A phenylalanine on a helix, with an isoleucine one turn away, marks this site on coenzyme PQQ synthesis protein D (PqqD) from Lachnobacterium bovis. The site also takes in a beta strand and the lysine-rich loop that leads into it.

The target sequence is: MFKKHKSSFNYVDYIPSHNPKYKWDKKEKDSNELVTIYIERKNLSDKFAQRFFKKPKVTNVDLDKFGSFVWLKVDGKKTIYEIGKEIKKEYGESVEPLYERLATFIEILRKNQFVKLEKSIKN

The binder is a 123-residue nanobody, which starts as: QVQLQESGGGLVQAGGSLRLSCAASGRTSRLKETGWFRQAPGKEREFVTAIIAFAGITNYADSVKGRFTISRDNAKNTAYLQMNSLKPEDTAVYYCAGSKKDTITDLWELSYWGQGTQVTVSS

This is the structural model for those sequences.
Amino acid sequence: MFKKHKSSFNYVDYIPSHNPKYKWDKKEKDSNELVTIYIERKNLSDKFAQRFFKKPKVTNVDLDKFGSFVWLKVDGKKTIYEIGKEIKKEYGESVEPLYERLATFIEILRKNQFVKLEKSIKN
Amino acid sequence: QVQLQESGGGLVQAGGSLRLSCAASGRTSRLKETGWFRQAPGKEREFVTAIIAFAGITNYADSVKGRFTISRDNAKNTAYLQMNSLKPEDTAVYYCAGSKKDTITDLWELSYWGQGTQVTVSS
């Protein structure tokens, strides 16, 4: 029998994955891996605006220690909840309130299209 | 409805350091991104750096990367620009700017501006 009722769904049950449109790299600094995401604006109207308004054509986005750790744990397989458990293991109490920070950070990444969210298949 | 106030400008010798502050007041919950622009005499205003509130996501103009650091004290609604290894070319009026958006790729939607603070770097 097909089970039809909709589950209550918590944001931390989503599975984030990197958007392949955006290239990125990592660099070790002081025993931390720090991530840079590369954004290139190639739109013709953007090029006209850059010429007349002196706006940057390419933007490098640097993530701090926490954001870089989160980014590197995003793999298209783990839920946000599971990523949170890894953060807690690495940082302990120093990251509290953990899931508020994590959810806020992931949502900003989603709004900027750096990650995509998929529902986990759980009942 | 958001007011931005810069402070910390002044005269400094080449190789020196300054820290600029940008205090936000008013409806600060609308302030999602804060950044710095600068304008030297006879030149167009140019982007220096920006930070997304509560996420620690930053970007820098190539000319200042490695020398300038943006940070934010969320409890005080204040952004800081630490400027190290200053050069005469850094001489400009520095403007704090803010956005209602946390979409980094849309730099055209800066809604709030401060009055500017002069930074002069002598050789």

All structures and outcomes described here are computed predictions, and none has been measured. Numbering runs sequentially along each chain and follows no antibody scheme. Mutations are always in the binder.

At the start, the binder's CDR2 lies against the target's strand and helix, with Ile57 on target Phe105 and Ile52 on target Ile108. CDR3 reaches target Lys111, Asn112 and Phe114, and joins the framework in contacting the target loop from Lys54 to Pro56.

The first mutant changes Ala55 to Ser in CDR2, and predicted binding is about unchanged. Either side chain only grazes target Asp64, Phe105 and Ile108, so the added hydroxyl appears to find no partner. The starting design is kept.

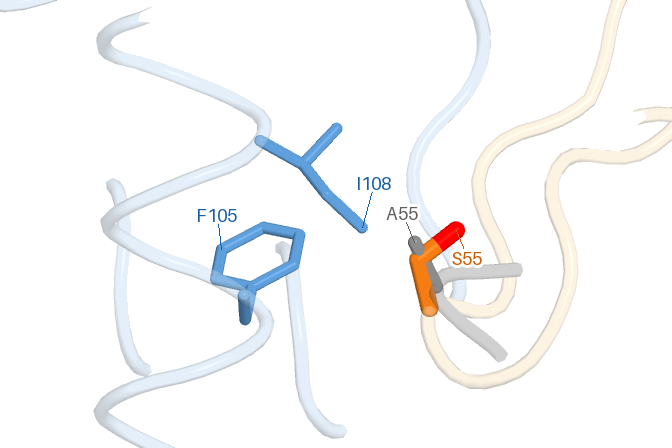
Ala55 to Ser beside target Phe105 and Ile108, with the old side chain in gray, the new one in orange and target residues in blue. Dashes in these pictures mark polar contacts in a single prediction; the text goes by what most predictions agree on, which may be fewer bonds.

The model says that Glu33 to Thr, together with Thr105 to Gly, greatly strengthens the interface. Position 33, in CDR1, has no stable contact before or after. In CDR3, the backbone hydrogen bond from position 105 moves from target Arg41 to target Lys55. Binder Ala55 now settles against target Phe105 and Ile108, and binder Thr103 against target Lys111. Glycine's flexibility may let the binder seat more closely, but the two effects cannot be separated. This becomes the best design so far.

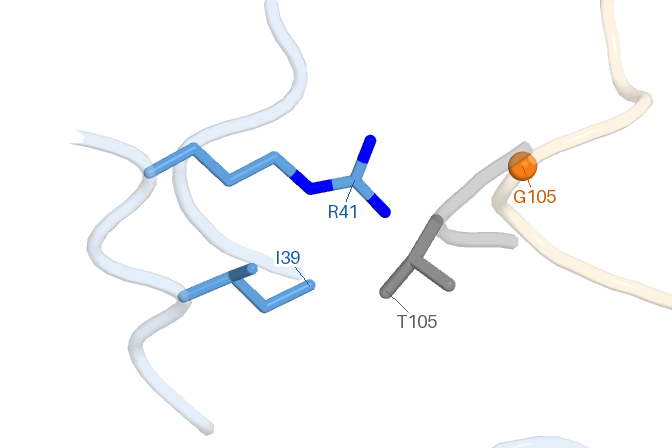
Thr105 to Gly, with target Ile39 and Arg41.

The binder bearing Ala55 to Gly and Trp108 to Glu is predicted to engage the target far less tightly than the best design so far. Glycine lacks the methyl group that rests on target Phe105 and Ile108. In CDR3, tryptophan lies against target Lys55 and Pro56, whereas the glutamate finds no lasting partner. Either loss could matter, and the pair is discarded.

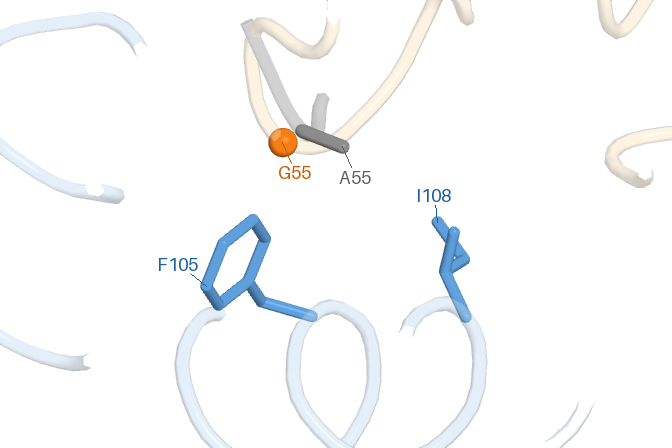
Ala55 to Gly, with target Phe105 and Ile108.

Phe54 to Met, placed in the best design so far, shifts predicted binding favorably. The CDR2 phenylalanine only brushes target Thr104, and methionine brushes both that residue and target Ile108. Such light contacts explain little, though a flexible chain may fit the helix surface better than a rigid ring. Met54 is carried forward.

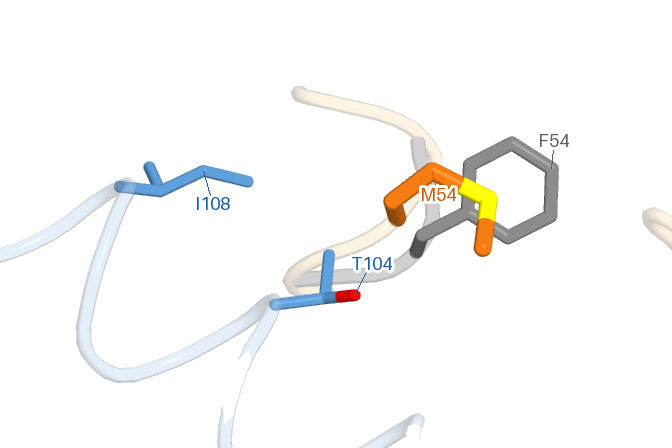
Phe54 to Met, with target Thr104 and Ile108.

Gly56 to Asn with Thr58 to Lys, both in CDR2, is a predicted improvement. Glycine makes a backbone hydrogen bond with target Asp64, while asparagine both hydrogen-bonds to that residue and rests against it. Position 58 keeps its backbone pairing with target Asp62. Binder Phe47 and Asn59 gain contacts with target Thr59, and binder Met54 closes onto target Thr104, although some contacts elsewhere lapse. A better fit along the strand is plausible, and both mutations are kept.

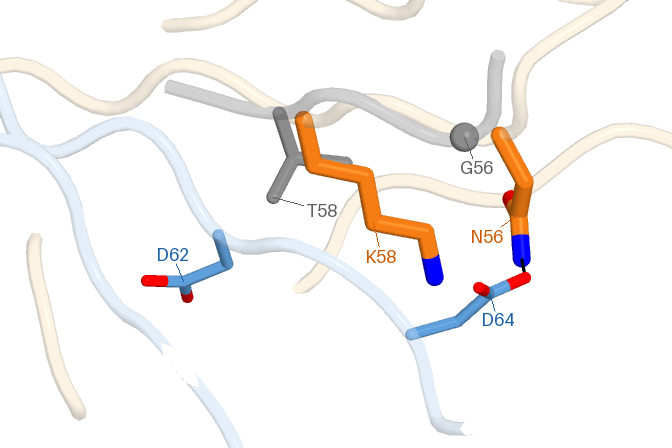
Gly56 to Asn and Thr58 to Lys, with target Asp62 and Asp64.

After Met54 to His and Lys58 to Thr, predicted binding is sharply reduced. The polar histidine ring loses methionine's contact with target Thr104. Threonine preserves the backbone pairing with target Asp62, but binder Phe47 and Asn59 let go of target Thr59. The cost could arise at the helix, the strand or both, and neither mutation is kept.

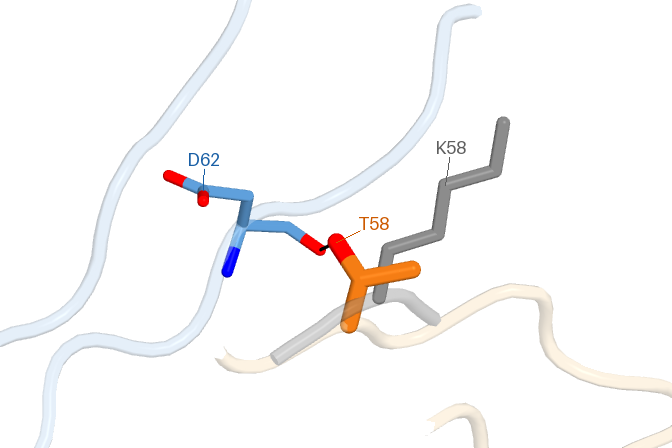
Lys58 to Thr, with target Asp62.

According to the model, Ala55 to Val with Asp106 to Tyr leaves the interface about as strong as before. Valine sits on target Phe105 and Ile108 just as alanine does, suggesting room for a slightly larger nonpolar group. In CDR3, the aspartate has no regular partner, and tyrosine merely skims target Asp46. The best design so far stands.

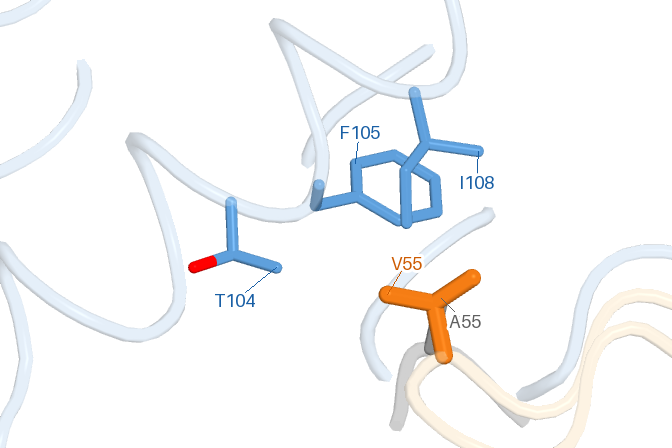
Ala55 to Val, with target Thr104, Phe105 and Ile108.

The mutant carrying Met54 to Tyr is expected to hold the target much less tightly than the best design so far. Close contact with target Thr104 gives way to glancing contact with it and target Ile108. Along the strand, contacts shift from target Thr59 to Val58, and binder Tyr60 loses its backbone pairing with target Asn60. A bulky ring at the helix seems to displace the binder, consistent with methionine's advantage over phenylalanine. Met54 stays.

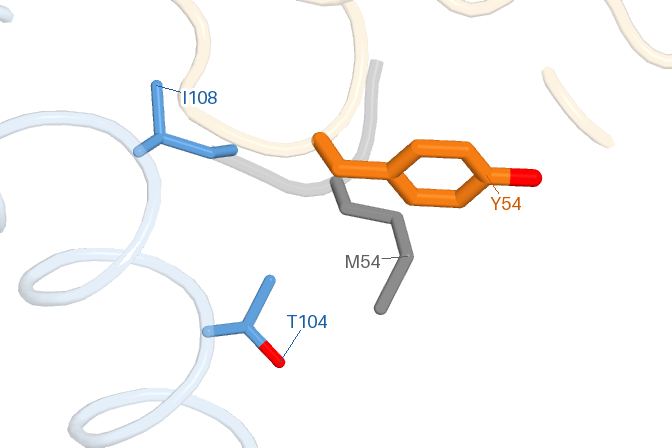
Met54 to Tyr, with target Thr104 and Ile108.

Introducing Ile52 to Asn and Asp106 to Arg shifts computed binding very unfavorably. The mutant cannot be placed reliably on the target, so its contacts are unknown. Asparagine removes a hydrophobic partner of target Ile108, and arginine adds positive charge near an already basic surface. Either could be responsible, and both are dropped.

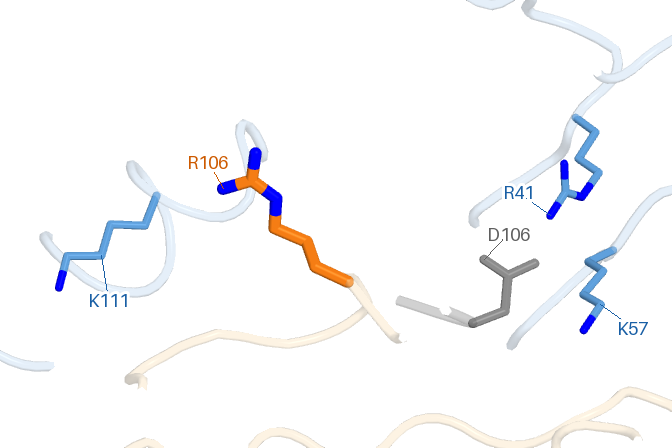
Asp106 to Arg, laid onto the earlier design's pose, with target Arg41, Lys57 and Lys111.

Asp102 to Asn, in CDR3, is predicted to be a wash. The neutral amide gives up the salt bridge to target Lys111, while the contact with target Ile108 and the backbone hydrogen bond to target Asn112 remain. The charge pair seems to add little, as is common for salt bridges exposed to water. Asp102 is retained.

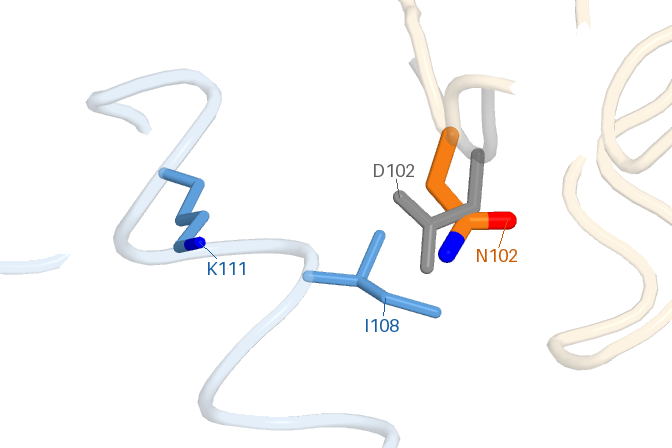
Asp102 to Asn, with target Ile108 and Lys111.

Modelled binding after Ile57 to Gln and Asn59 to Arg is greatly reduced, and no dependable arrangement of the complex emerges. In the best design so far, Ile57 lies across target Leu63 and Phe105, while Asn59 hydrogen-bonds to target Thr59 and the backbone of target Asn60. Glutamine may be too polar for the first role, or arginine too long for the second. Neither is adopted.

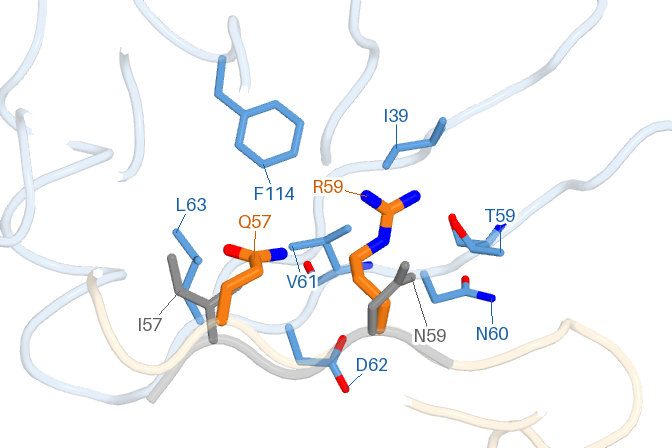
Ile57 to Gln and Asn59 to Arg, laid onto the earlier design's pose, with target Ile39, Thr59 through Leu63, and Phe114.

The model finds that Asp102 to Glu with Thr103 to Gly leaves the interface's strength about the same. Glutamate reproduces aspartate's contacts with target Ile108, Lys111 and Asn112. Glycine gives up threonine's packing against target Lys111 and Asn112, which suggests that this packing is dispensable. The pair is not carried forward.

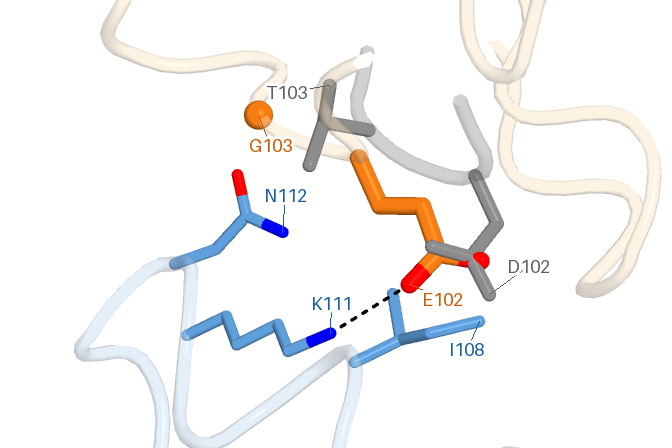
Asp102 to Glu and Thr103 to Gly, with target Ile108, Lys111 and Asn112.

With Ala55 to Gly alone, the binder is predicted to grip far less tightly than the best design so far. Firm contact with target Phe105 and Ile108 fades to a light touch, with no change elsewhere. The missing methyl group is the likely cause, perhaps along with a looser backbone. This mutation could also account for the earlier decline when it accompanies Trp108 to Glu. Ala55 stays.

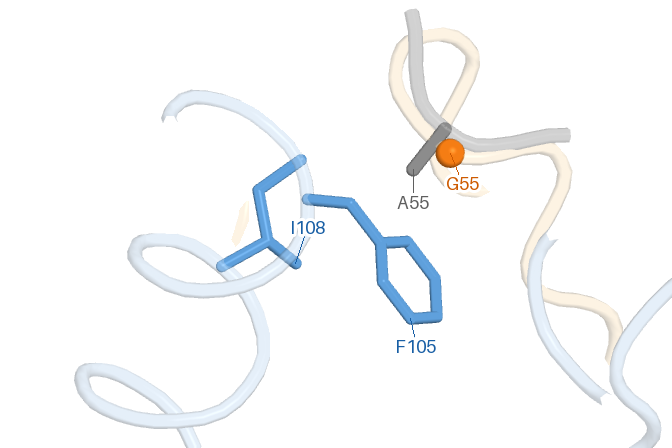
Ala55 to Gly, with target Phe105 and Ile108.

Thr34 to Met and Asn56 to Gly, placed in the best design so far, lower predicted binding steeply. Position 34, in CDR1, has no persistent target contact in either form. Glycine loses asparagine's hydrogen bond and packing with target Asp64, and binder Phe47 and Asn59 again release target Thr59. This fits a role for Asn56 in holding the binder along the strand, though an indirect effect of methionine is possible. Both are set aside.

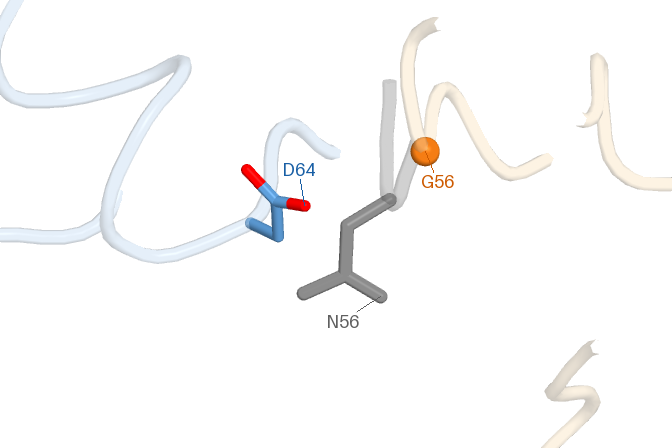
Asn56 to Gly, with target Asp64.

Met54 to Ile with Trp108 to Glu comes out as a computed improvement. Isoleucine keeps the contact with target Thr104. The tryptophan has no stable contact by this stage, and glutamate in its place forms a salt bridge with target Lys55. Meanwhile, binder Ala55 loses its contact with target Ile108, and binder Asp102 and Thr103 disengage from target Lys111. The gain may come from the branched side chain, the new charge pair or both. This becomes the best design so far.

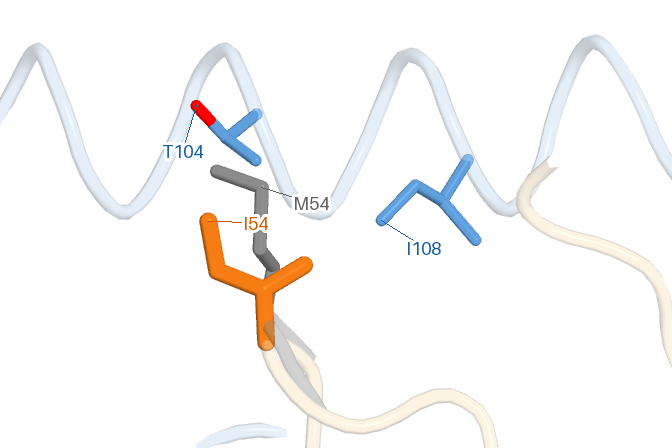
Met54 to Ile, with target Thr104 and Ile108.

Following Ile52 to Met and Ile54 to Thr, expected binding is much reduced. Methionine still lies against target Ile108, while position 54 moves from target Thr104 to Ile108. The contacts hardly explain so large a drop, though a less rigid side chain at 52 or a polar one at 54 may suit the helix poorly. Both isoleucines stay.

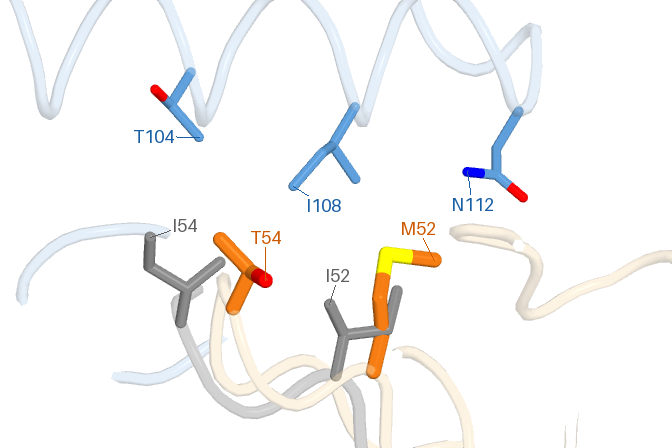
Ile52 to Met and Ile54 to Thr, with target Thr104, Ile108 and Asn112.

In the model, Arg30 to Ser with Asp102 to Asn leaves the interface intact and binding about level. Position 30, in CDR1, makes no sustained contact either way. Asparagine keeps the contacts with target Ile108 and Asn112, neither of which needs a charge. The mutations are not taken up.

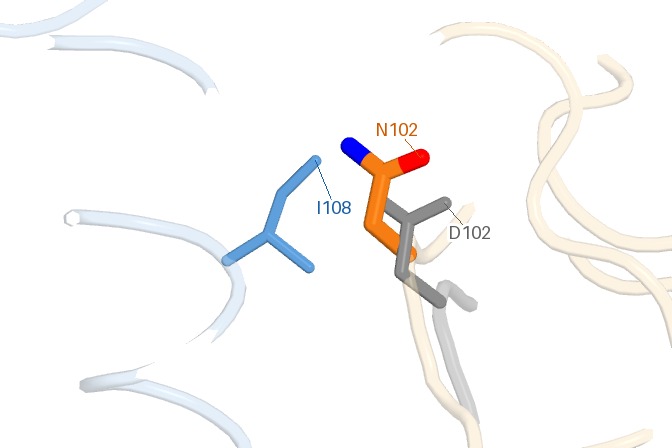
Asp102 to Asn, with target Ile108.

The best design overall carries Glu33 to Thr, Phe54 to Ile, Gly56 to Asn, Thr58 to Lys, Thr105 to Gly and Trp108 to Glu. It is predicted to bind far better than the start, and its interface is modelled with confidence.

Its sequence is: QVQLQESGGGLVQAGGSLRLSCAASGRTSRLKTTGWFRQAPGKEREFVTAIIAIANIKNYADSVKGRFTISRDNAKNTAYLQMNSLKPEDTAVYYCAGSKKDTIGDLEELSYWGQGTQVTVSS

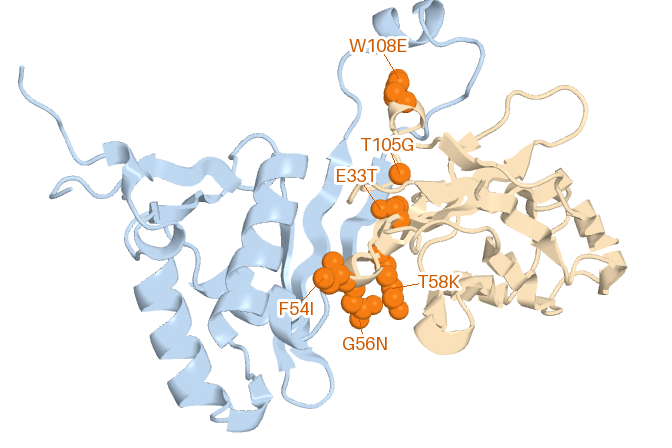
The final complex, with the target in pale blue, the binder in pale orange and the side chains that differ from the start as orange spheres.

The predictions favor a binder that covers the target's helix with aliphatic CDR2 side chains: Ile52 on target Ile108, isoleucine or methionine at 54 on target Thr104, and Ala55 and Ile57 on target Phe105. Valine also appears tolerated at 55. Along the target's strand, they favor backbone pairing through binder positions 58, 60 and 62, supported by short polar side chains, with Asn56 at target Asp64 and Asn59 at target Thr59.

In CDR3, the favored design sets hydrophobic Ile104 against target Ile39 and Phe114, though no mutant tests that position. It also has glycine at 105 and a glutamate at 108 facing target Lys55, each introduced alongside another mutation. Binder position 102 accepts Asp, Asn or Glu.

The clearest things to avoid, on the evidence of single mutations, are an aromatic ring at binder position 54 and glycine at 55. The predictions also disfavor mutants with polar residues at 52, 54 or 57, methionine at 52, glycine at 56, or arginine at 59 or 106, although each of those warnings rests on paired mutations.